# Side-chain choices in a minibinder for a tRNA-binding domain

The target is the tRNA-binding domain of the phenylalanine--tRNA ligase beta subunit from Helicobacter hepaticus.

Target sequence: LKMPQKVVVGKILSLTPHPDADKLNVCKVSIGSQELQIVCGANNVKANQYVAVALEGAVIPHTKSGEIVIKQTNLRGIESCGMLCSSVELGLPKINDGIMVLDSTAGHLELGVELG

Starting minibinder, 74 residues: GYPRVLREVLREARRRARRAGMSRRQARRFVDRARQAFRFIANIVGDPGDLDLIRDLSLEWLEANVGEAAAADD

A model of the two together, with the target as the first chain:
Amino acid sequence: LKMPQKVVVGKILSLTPHPDADKLNVCKVSIGSQELQIVCGANNVKANQYVAVALEGAVIPHTKSGEIVIKQTNLRGIESCGMLCSSVELGLPKINDGIMVLDSTAGHLELGVELG
Amino acid sequence: GYPRVLREVLREARRRARRAGMSRRQARRFVDRARQAFRFIANIVGDPGDLDLIRDLSLEWLEANVGEAAAADD
């Protein structure tokens, strides 16, 4: 099983509603070495979750809309610097409805470590 | 679903390219950029996606980028 490069463990530190897009949240996400602002529309985002973070330049081949390359993007005035991935987008079985939430109780989750 | 919304966004991209007076080459590049923007926006909005939000953000992208695209070199 081959995982995309530049997908790392992160932790959602906090989130607030996007000021101009009701169904989006502006997430502050730690990858250990830095904190990233990432906009996400999934219904299951919550503070303190461990998540799969696709960094700028990551190529995510199995999205519903096709292959994407992660870029910094402005969404109604808010910069998003990465993407929080679902398990299916990473080539894994469906784990959650929404983004994949990593189980920190079962193993060695270190922020910033690549999943692949 | 996503394919229908994508077709709608790309149809609008072509219409705006024509209204902006883009050459055939400029329009093709603009439409390709619009497709990539749609894919990225759809994935930021996430799973399950809000198709109305995805459409709206994609159309806003077209408005923000058509002028630059029409001014670009062939």

The target site combines hydrophobic strand residues (V39, I68, I70, L75, M83) with positively charged loop residues (K23, K64, K71, R76). The binder lays helix 2 across the strands and brings helix 3 alongside target R76. Below, residues belong to the binder unless marked as the target's.

All structures and outcomes here are computed predictions, untested by experiment.

## Y2L

Y2, in helix 1, rests against target K64. With leucine here, the variant scores above the start and becomes the best design so far. L2 meets the same lysine, so the contacts do not explain the gain.

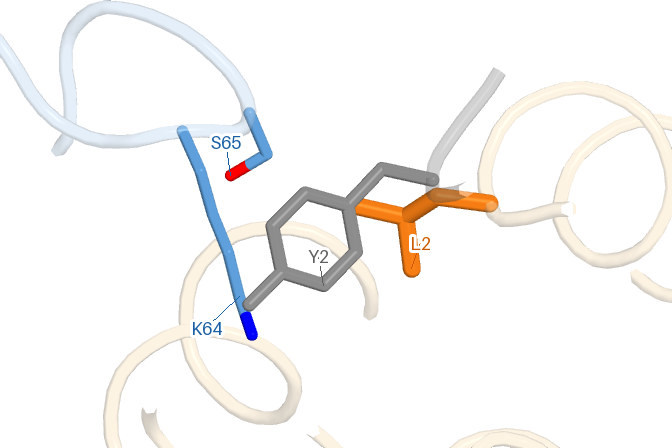
Y2L beside target K64 and S65, with the old side chain gray, the new one orange and target residues blue. Dashes in these pictures mark polar contacts in a single prediction; the text counts only contacts that most of the models share.

## D47L

Leucine replaces the loop residue D47, which forms a salt bridge with target K64. The score is about level, and D47 stays. L47 lies against that lysine while V45 gains contact with target L24, so nonpolar packing may offset the lost charge pair.

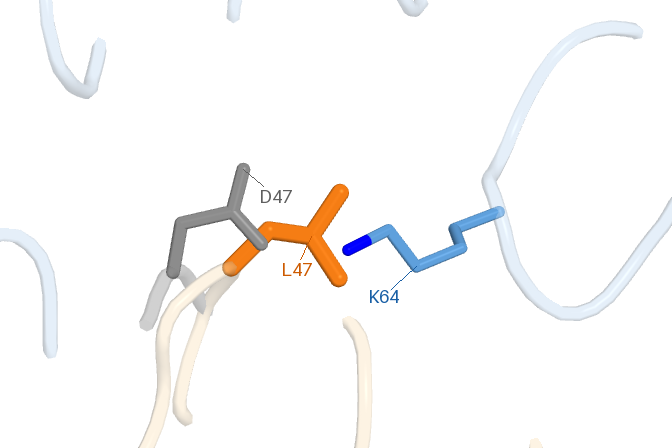
D47L with target K64.

## F40K and A42Q

In helix 2, F40 contacts target I70 and T73, while A42 grazes target K64 and S65. Changing them to lysine and glutamine comes out behind in the prediction. The binder cannot be placed reliably. A charge on the hydrophobic strands may be costly, but neither mutation is tested alone.

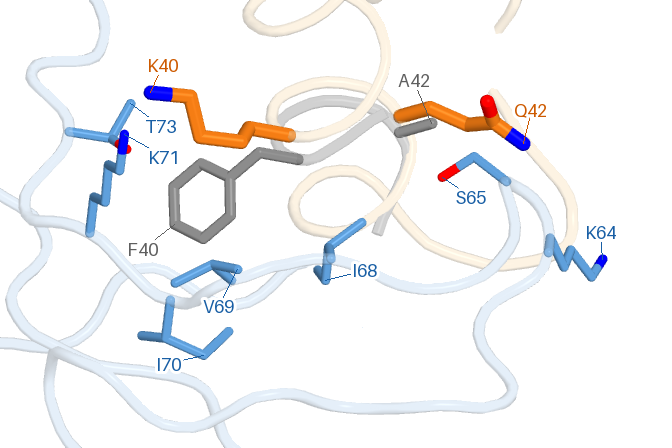
F40K and A42Q with target K64, S65, I70 and T73.

## L53F and L57D

Two helix 3 leucines change: L53, against target L24, to phenylalanine, and L57, against target R76, to aspartate. The variant is inferior by the score. F53 meets target A21 and R76, and D57 forms a salt bridge with that arginine, but N43 loses hydrogen bonds to target T63 and S65. The new charge pair apparently cannot compensate for the other changes.

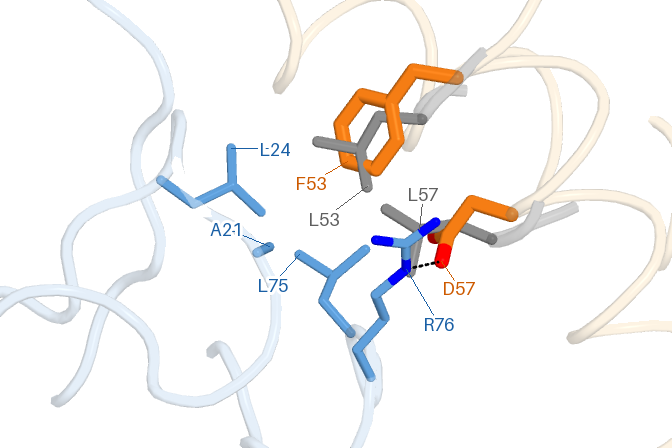
L53F and L57D with target A21, L24, L75 and R76.

## E60I

E60, in helix 3, lies along target R76 and forms a salt bridge with it. Isoleucine here scores far below the best design so far. No dependable binding arrangement emerges, perhaps because a short, branched, uncharged side chain is a poor partner for arginine.

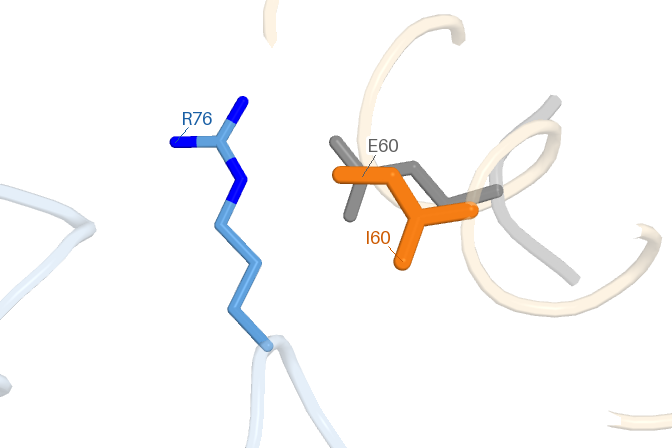
E60I with target R76.

## L2Q

Glutamine takes the place of L2, which touches target K64. The prediction is essentially unchanged, so L2 remains. Q2 only brushes target S65, suggesting that the lysine contact matters little.

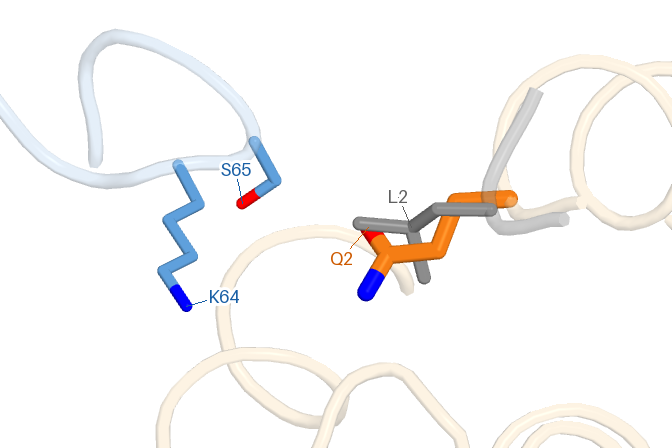
L2Q with target K64 and S65.

## E60Y

E60, the salt-bridge partner of target R76, now becomes tyrosine. The variant scores about the same, and E60 is retained. Y60 still lies against the arginine, while F40 shifts from target I70 toward target L75, S80 and M83. Aromatic rings can interact favorably with arginine, which may explain why tyrosine is tolerated where isoleucine is not.

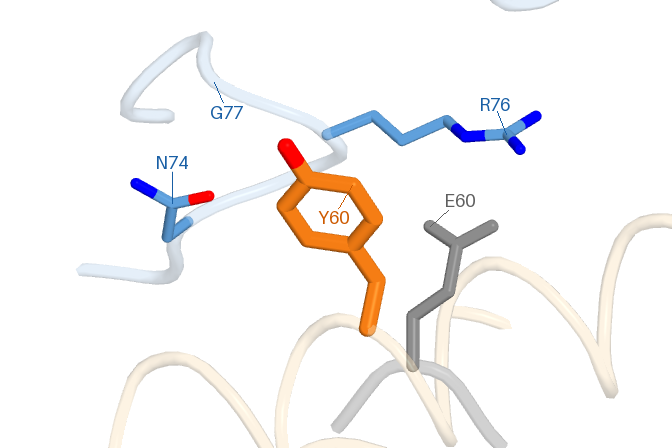
E60Y with target N74, R76 and G77.

## N43A

N43, in helix 2, hydrogen-bonds to target T63 and S65 and touches target I68. Trimmed to alanine, it gives a variant that comes out far ahead in the prediction and is carried forward. A43 fits against target T63 and M83, and F40 gains target I68 and M83. The small methyl group probably lets the helix settle onto the hydrophobic surface, outweighing the lost hydrogen bonds.

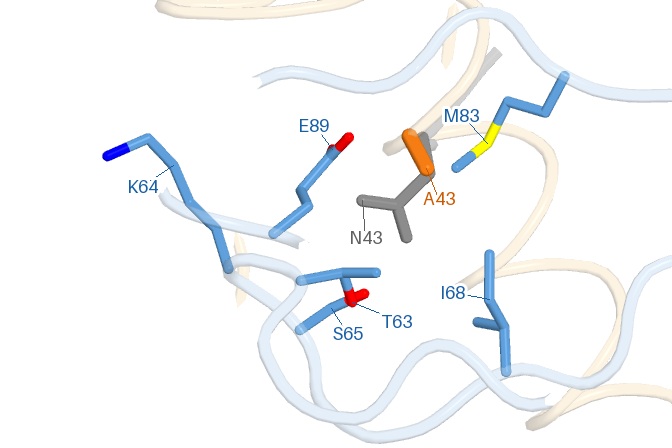
N43A with target T63, S65, I68 and M83.

## A43S

Serine adds a hydroxyl to A43, which sits against target T63 and M83. This variant scores below the alanine version. S43 makes only faint contacts, and F40 loses target I68. Small size seems insufficient: the position apparently favors a nonpolar group too.

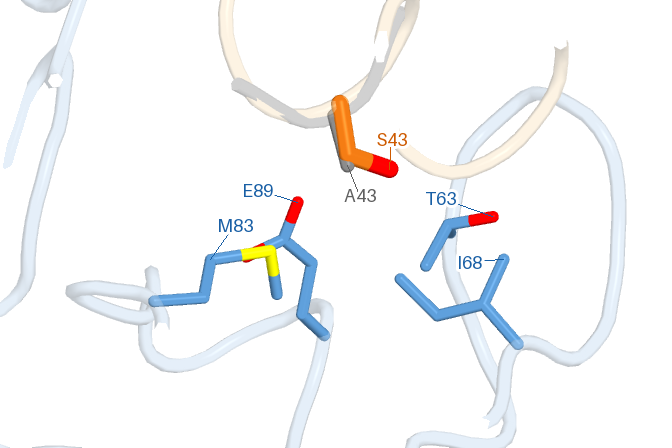
A43S with target T63, I68, M83 and E89.

## L57Y

L57, which leans on target R76, becomes tyrosine. By the score, the result is far inferior. Y57 reaches target A21, L24 and R76 and hydrogen-bonds to the backbone of target D22, yet F40, A43 and L53 lose target I70, M83 and L24, respectively. The bulky ring may win its contacts by displacing the rest of the interface.

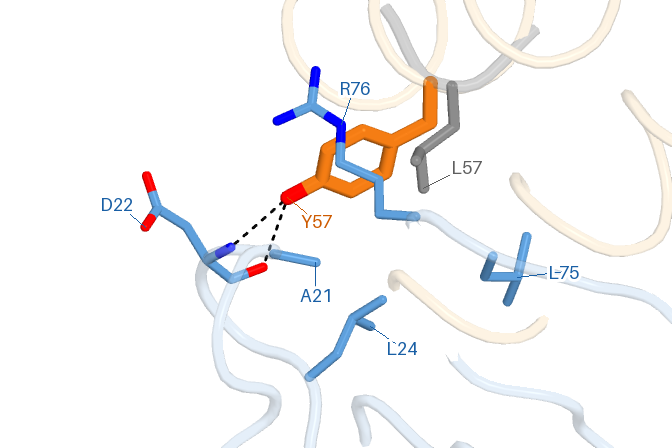
L57Y with target A21, D22, L24 and R76.

## A42G and E60I

Glycine replaces A42, which skims target S65, and isoleucine replaces E60, paired with target R76. The variant falls far behind in the prediction. G42 has no stable contact and I60 hardly reaches the arginine, which now pairs with D56. Given its effect earlier, E60I could account for the drop, although glycine may also loosen helix 2.

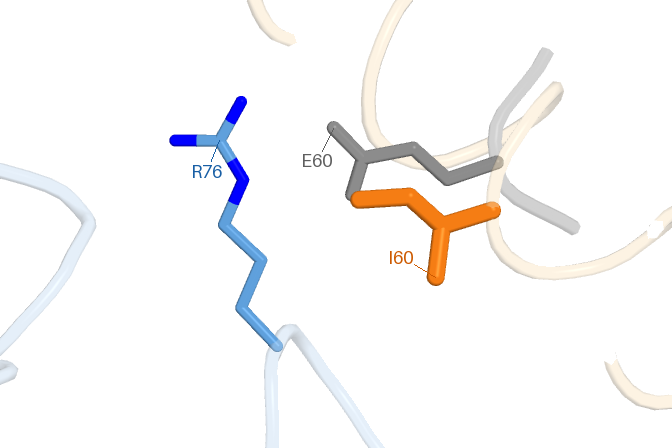
E60I with target R76.

## R33D and Q36N

In helix 2, R33 has no lasting contact, and Q36 only brushes target E67, I68 and V69. With aspartate and asparagine in their places, the variant is superior by the score, and both are kept. D33 forms a salt bridge with target K71, while N36 and R39 hydrogen-bond to the backbones of target V69 and E67, respectively. Both the charge reversal and the shorter amide plausibly help, but their shares cannot be separated.

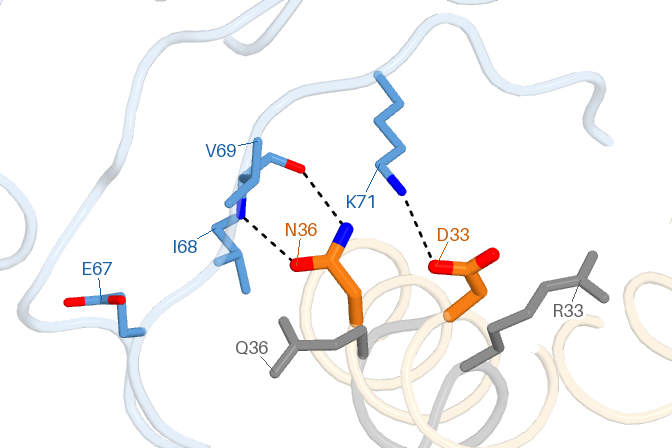
R33D and Q36N with target E67, I68, V69 and K71.

## E60P

Proline is substituted for E60, the helix 3 partner of target R76. The variant scores below the best design so far. P60 makes no persistent contact, and D56 takes up a salt bridge with the arginine. That replacement seems inadequate, and proline may also distort the helix.

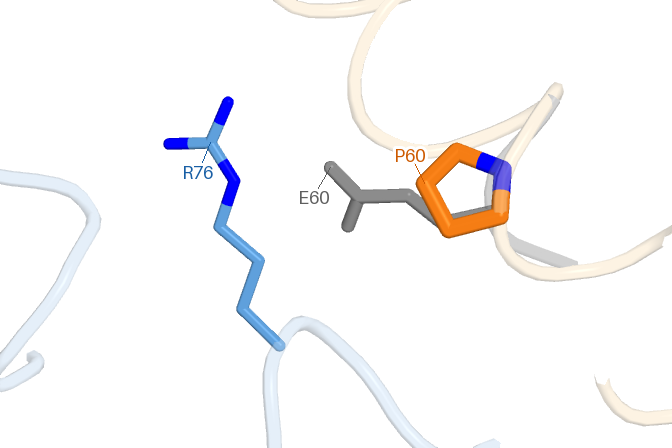
E60P with target R76.

## D33I and E60Y

D33 and E60 form salt bridges with target K71 and R76. Exchanging them for isoleucine and tyrosine puts the variant far behind in the prediction. I33 scarcely meets the lysine, while Y60 stays against the arginine. E60Y alone is neutral in an earlier design, which points toward D33I, though losing both charges together may be the cause.

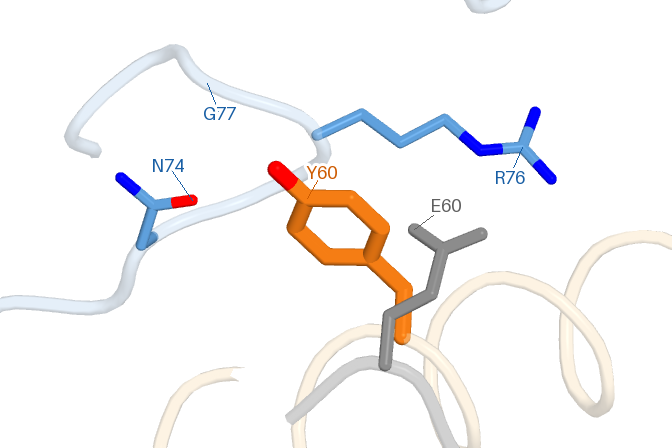
E60Y with target N74, R76 and G77.

## R39G

R39, in helix 2, hydrogen-bonds to the backbone of target S65 and E67 and lies along target S65, G66 and I68. Glycine here scores about level, so R39 stays. G39 makes little contact, but L6, A43 and D50 gain packing with target S65, M83 and K23, respectively, which may compensate.

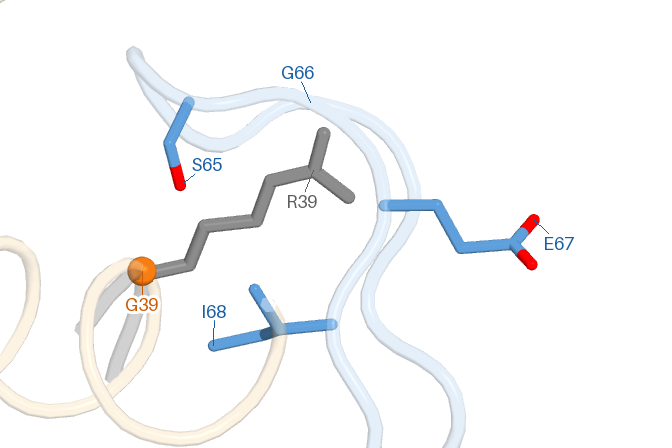
R39G with target S65, G66, E67 and I68.

## F40M and G49N

F40, now against target I68, T73 and M83, becomes methionine, and G49, a loop residue without stable contacts, becomes asparagine. The pair scores above the best design so far and is adopted. M40 spans target I68, I70, K71 and T73, A43 regains target M83, and P48 replaces D47 against target K64. Flexible methionine may follow the surface more closely, though N49, itself without a steady partner, could act by reshaping the loop.

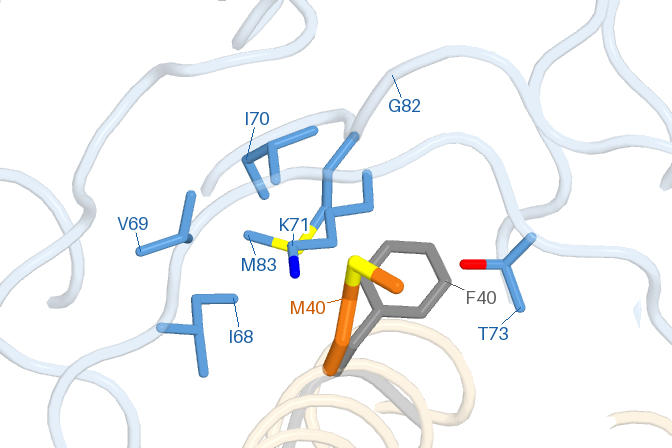
F40M with target I68, I70, K71, T73 and M83.

## M40F and V45I

M40, spanning target I68, I70, K71 and T73, returns to phenylalanine, while V45, a helix 2 residue grazing target L24, G41 and A42, becomes isoleucine. The prediction is roughly a tie, and neither is kept. F40 resumes its former contacts and I45 engages target L24, but I44 loses target V39 and L75. Gains and losses may cancel, leaving methionine's own advantage uncertain.

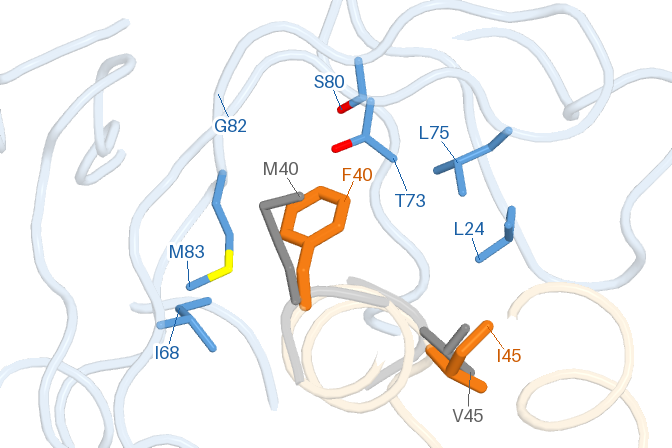
M40F and V45I with target L24, I68, T73 and M83.

## M40Y and D50Q

Tyrosine replaces M40 on the target strands, and glutamine replaces the loop residue D50, salt-bridged to target K23. The score hardly moves, so M40 and D50 remain. Y40 covers the strands and hydrogen-bonds to target S80 and the backbone of target G82, while Q50 still touches the lysine. The new bonds may balance the lost salt bridge.

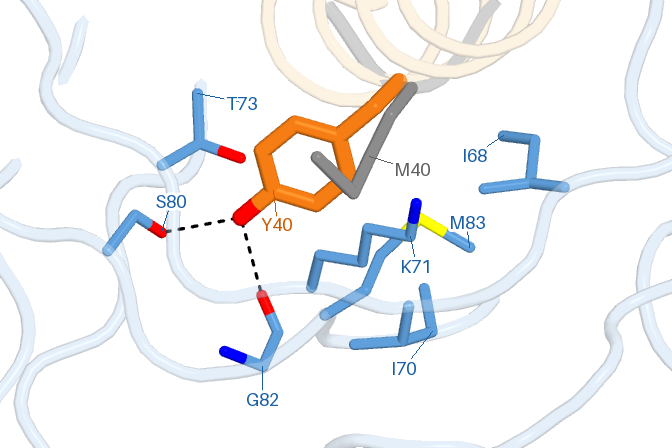
M40Y with target I68, I70, T73, S80, G82 and M83.

## M40W

M40, in contact with target I68, I70, K71 and T73, becomes tryptophan. This variant is inferior by the score. W40 trades target I70 and K71 for target L75 and S80, while I44 loses target V39 and L53 loses target L24. The double ring is probably too large to fit without disturbing other contacts.

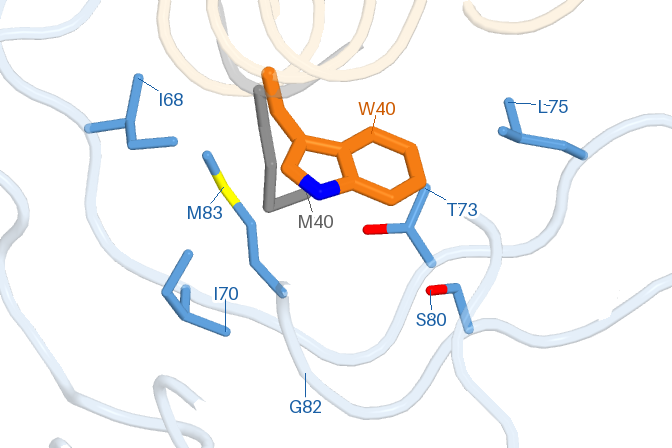
M40W with target I68, I70, T73, L75 and S80.

## The best design

The overall best carries Y2L, R33D, Q36N, F40M, N43A and G49N. It scores far above the start, and its interface is predicted with confidence.

Final sequence: GLPRVLREVLREARRRARRAGMSRRQARRFVDDARNAFRMIAAIVGDPNDLDLIRDLSLEWLEANVGEAAAADD

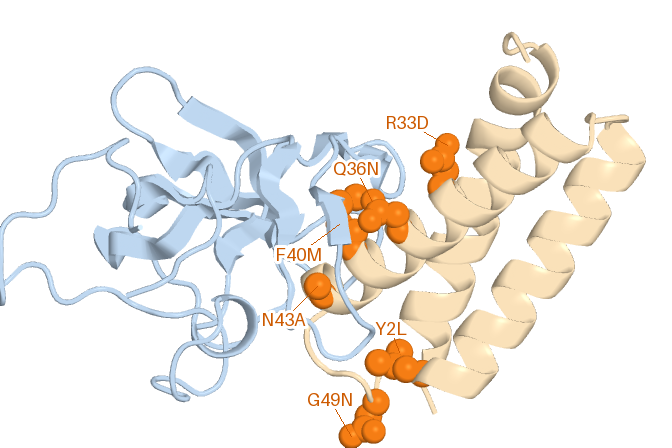
The final complex, with the target pale blue, the binder pale orange and side chains that differ from the start as orange spheres.

## What this target wants from a binder

The predictions favor a nonpolar face on helix 2, sized to fit the target strands. Alanine is preferred at position 43 over serine or asparagine. Position 40 suits methionine, with phenylalanine and tyrosine comparable in paired mutations. I41 and I44 complete this face against target L75 and, for I44, target V39, although neither is varied.

Around that face, the predictions favor partners for the target's positive charges: aspartate at 33 for target K71, together with asparagine at 36 for the backbone of target V69, and leucine at 57 with glutamate at 60 for target R76. Tyrosine at 60 is tolerated as a single mutation. Position 2 takes leucine or glutamine, and the side-chain contacts of R39 and D47 appear replaceable.

The substitutions to avoid are tryptophan at 40, tyrosine at 57, and isoleucine or proline at 60. Lysine at 40, aspartate at 57 and isoleucine at 33 are also suspect, on evidence from paired mutations only. An added contact is no guarantee of a better prediction, so each should be weighed against what it displaces.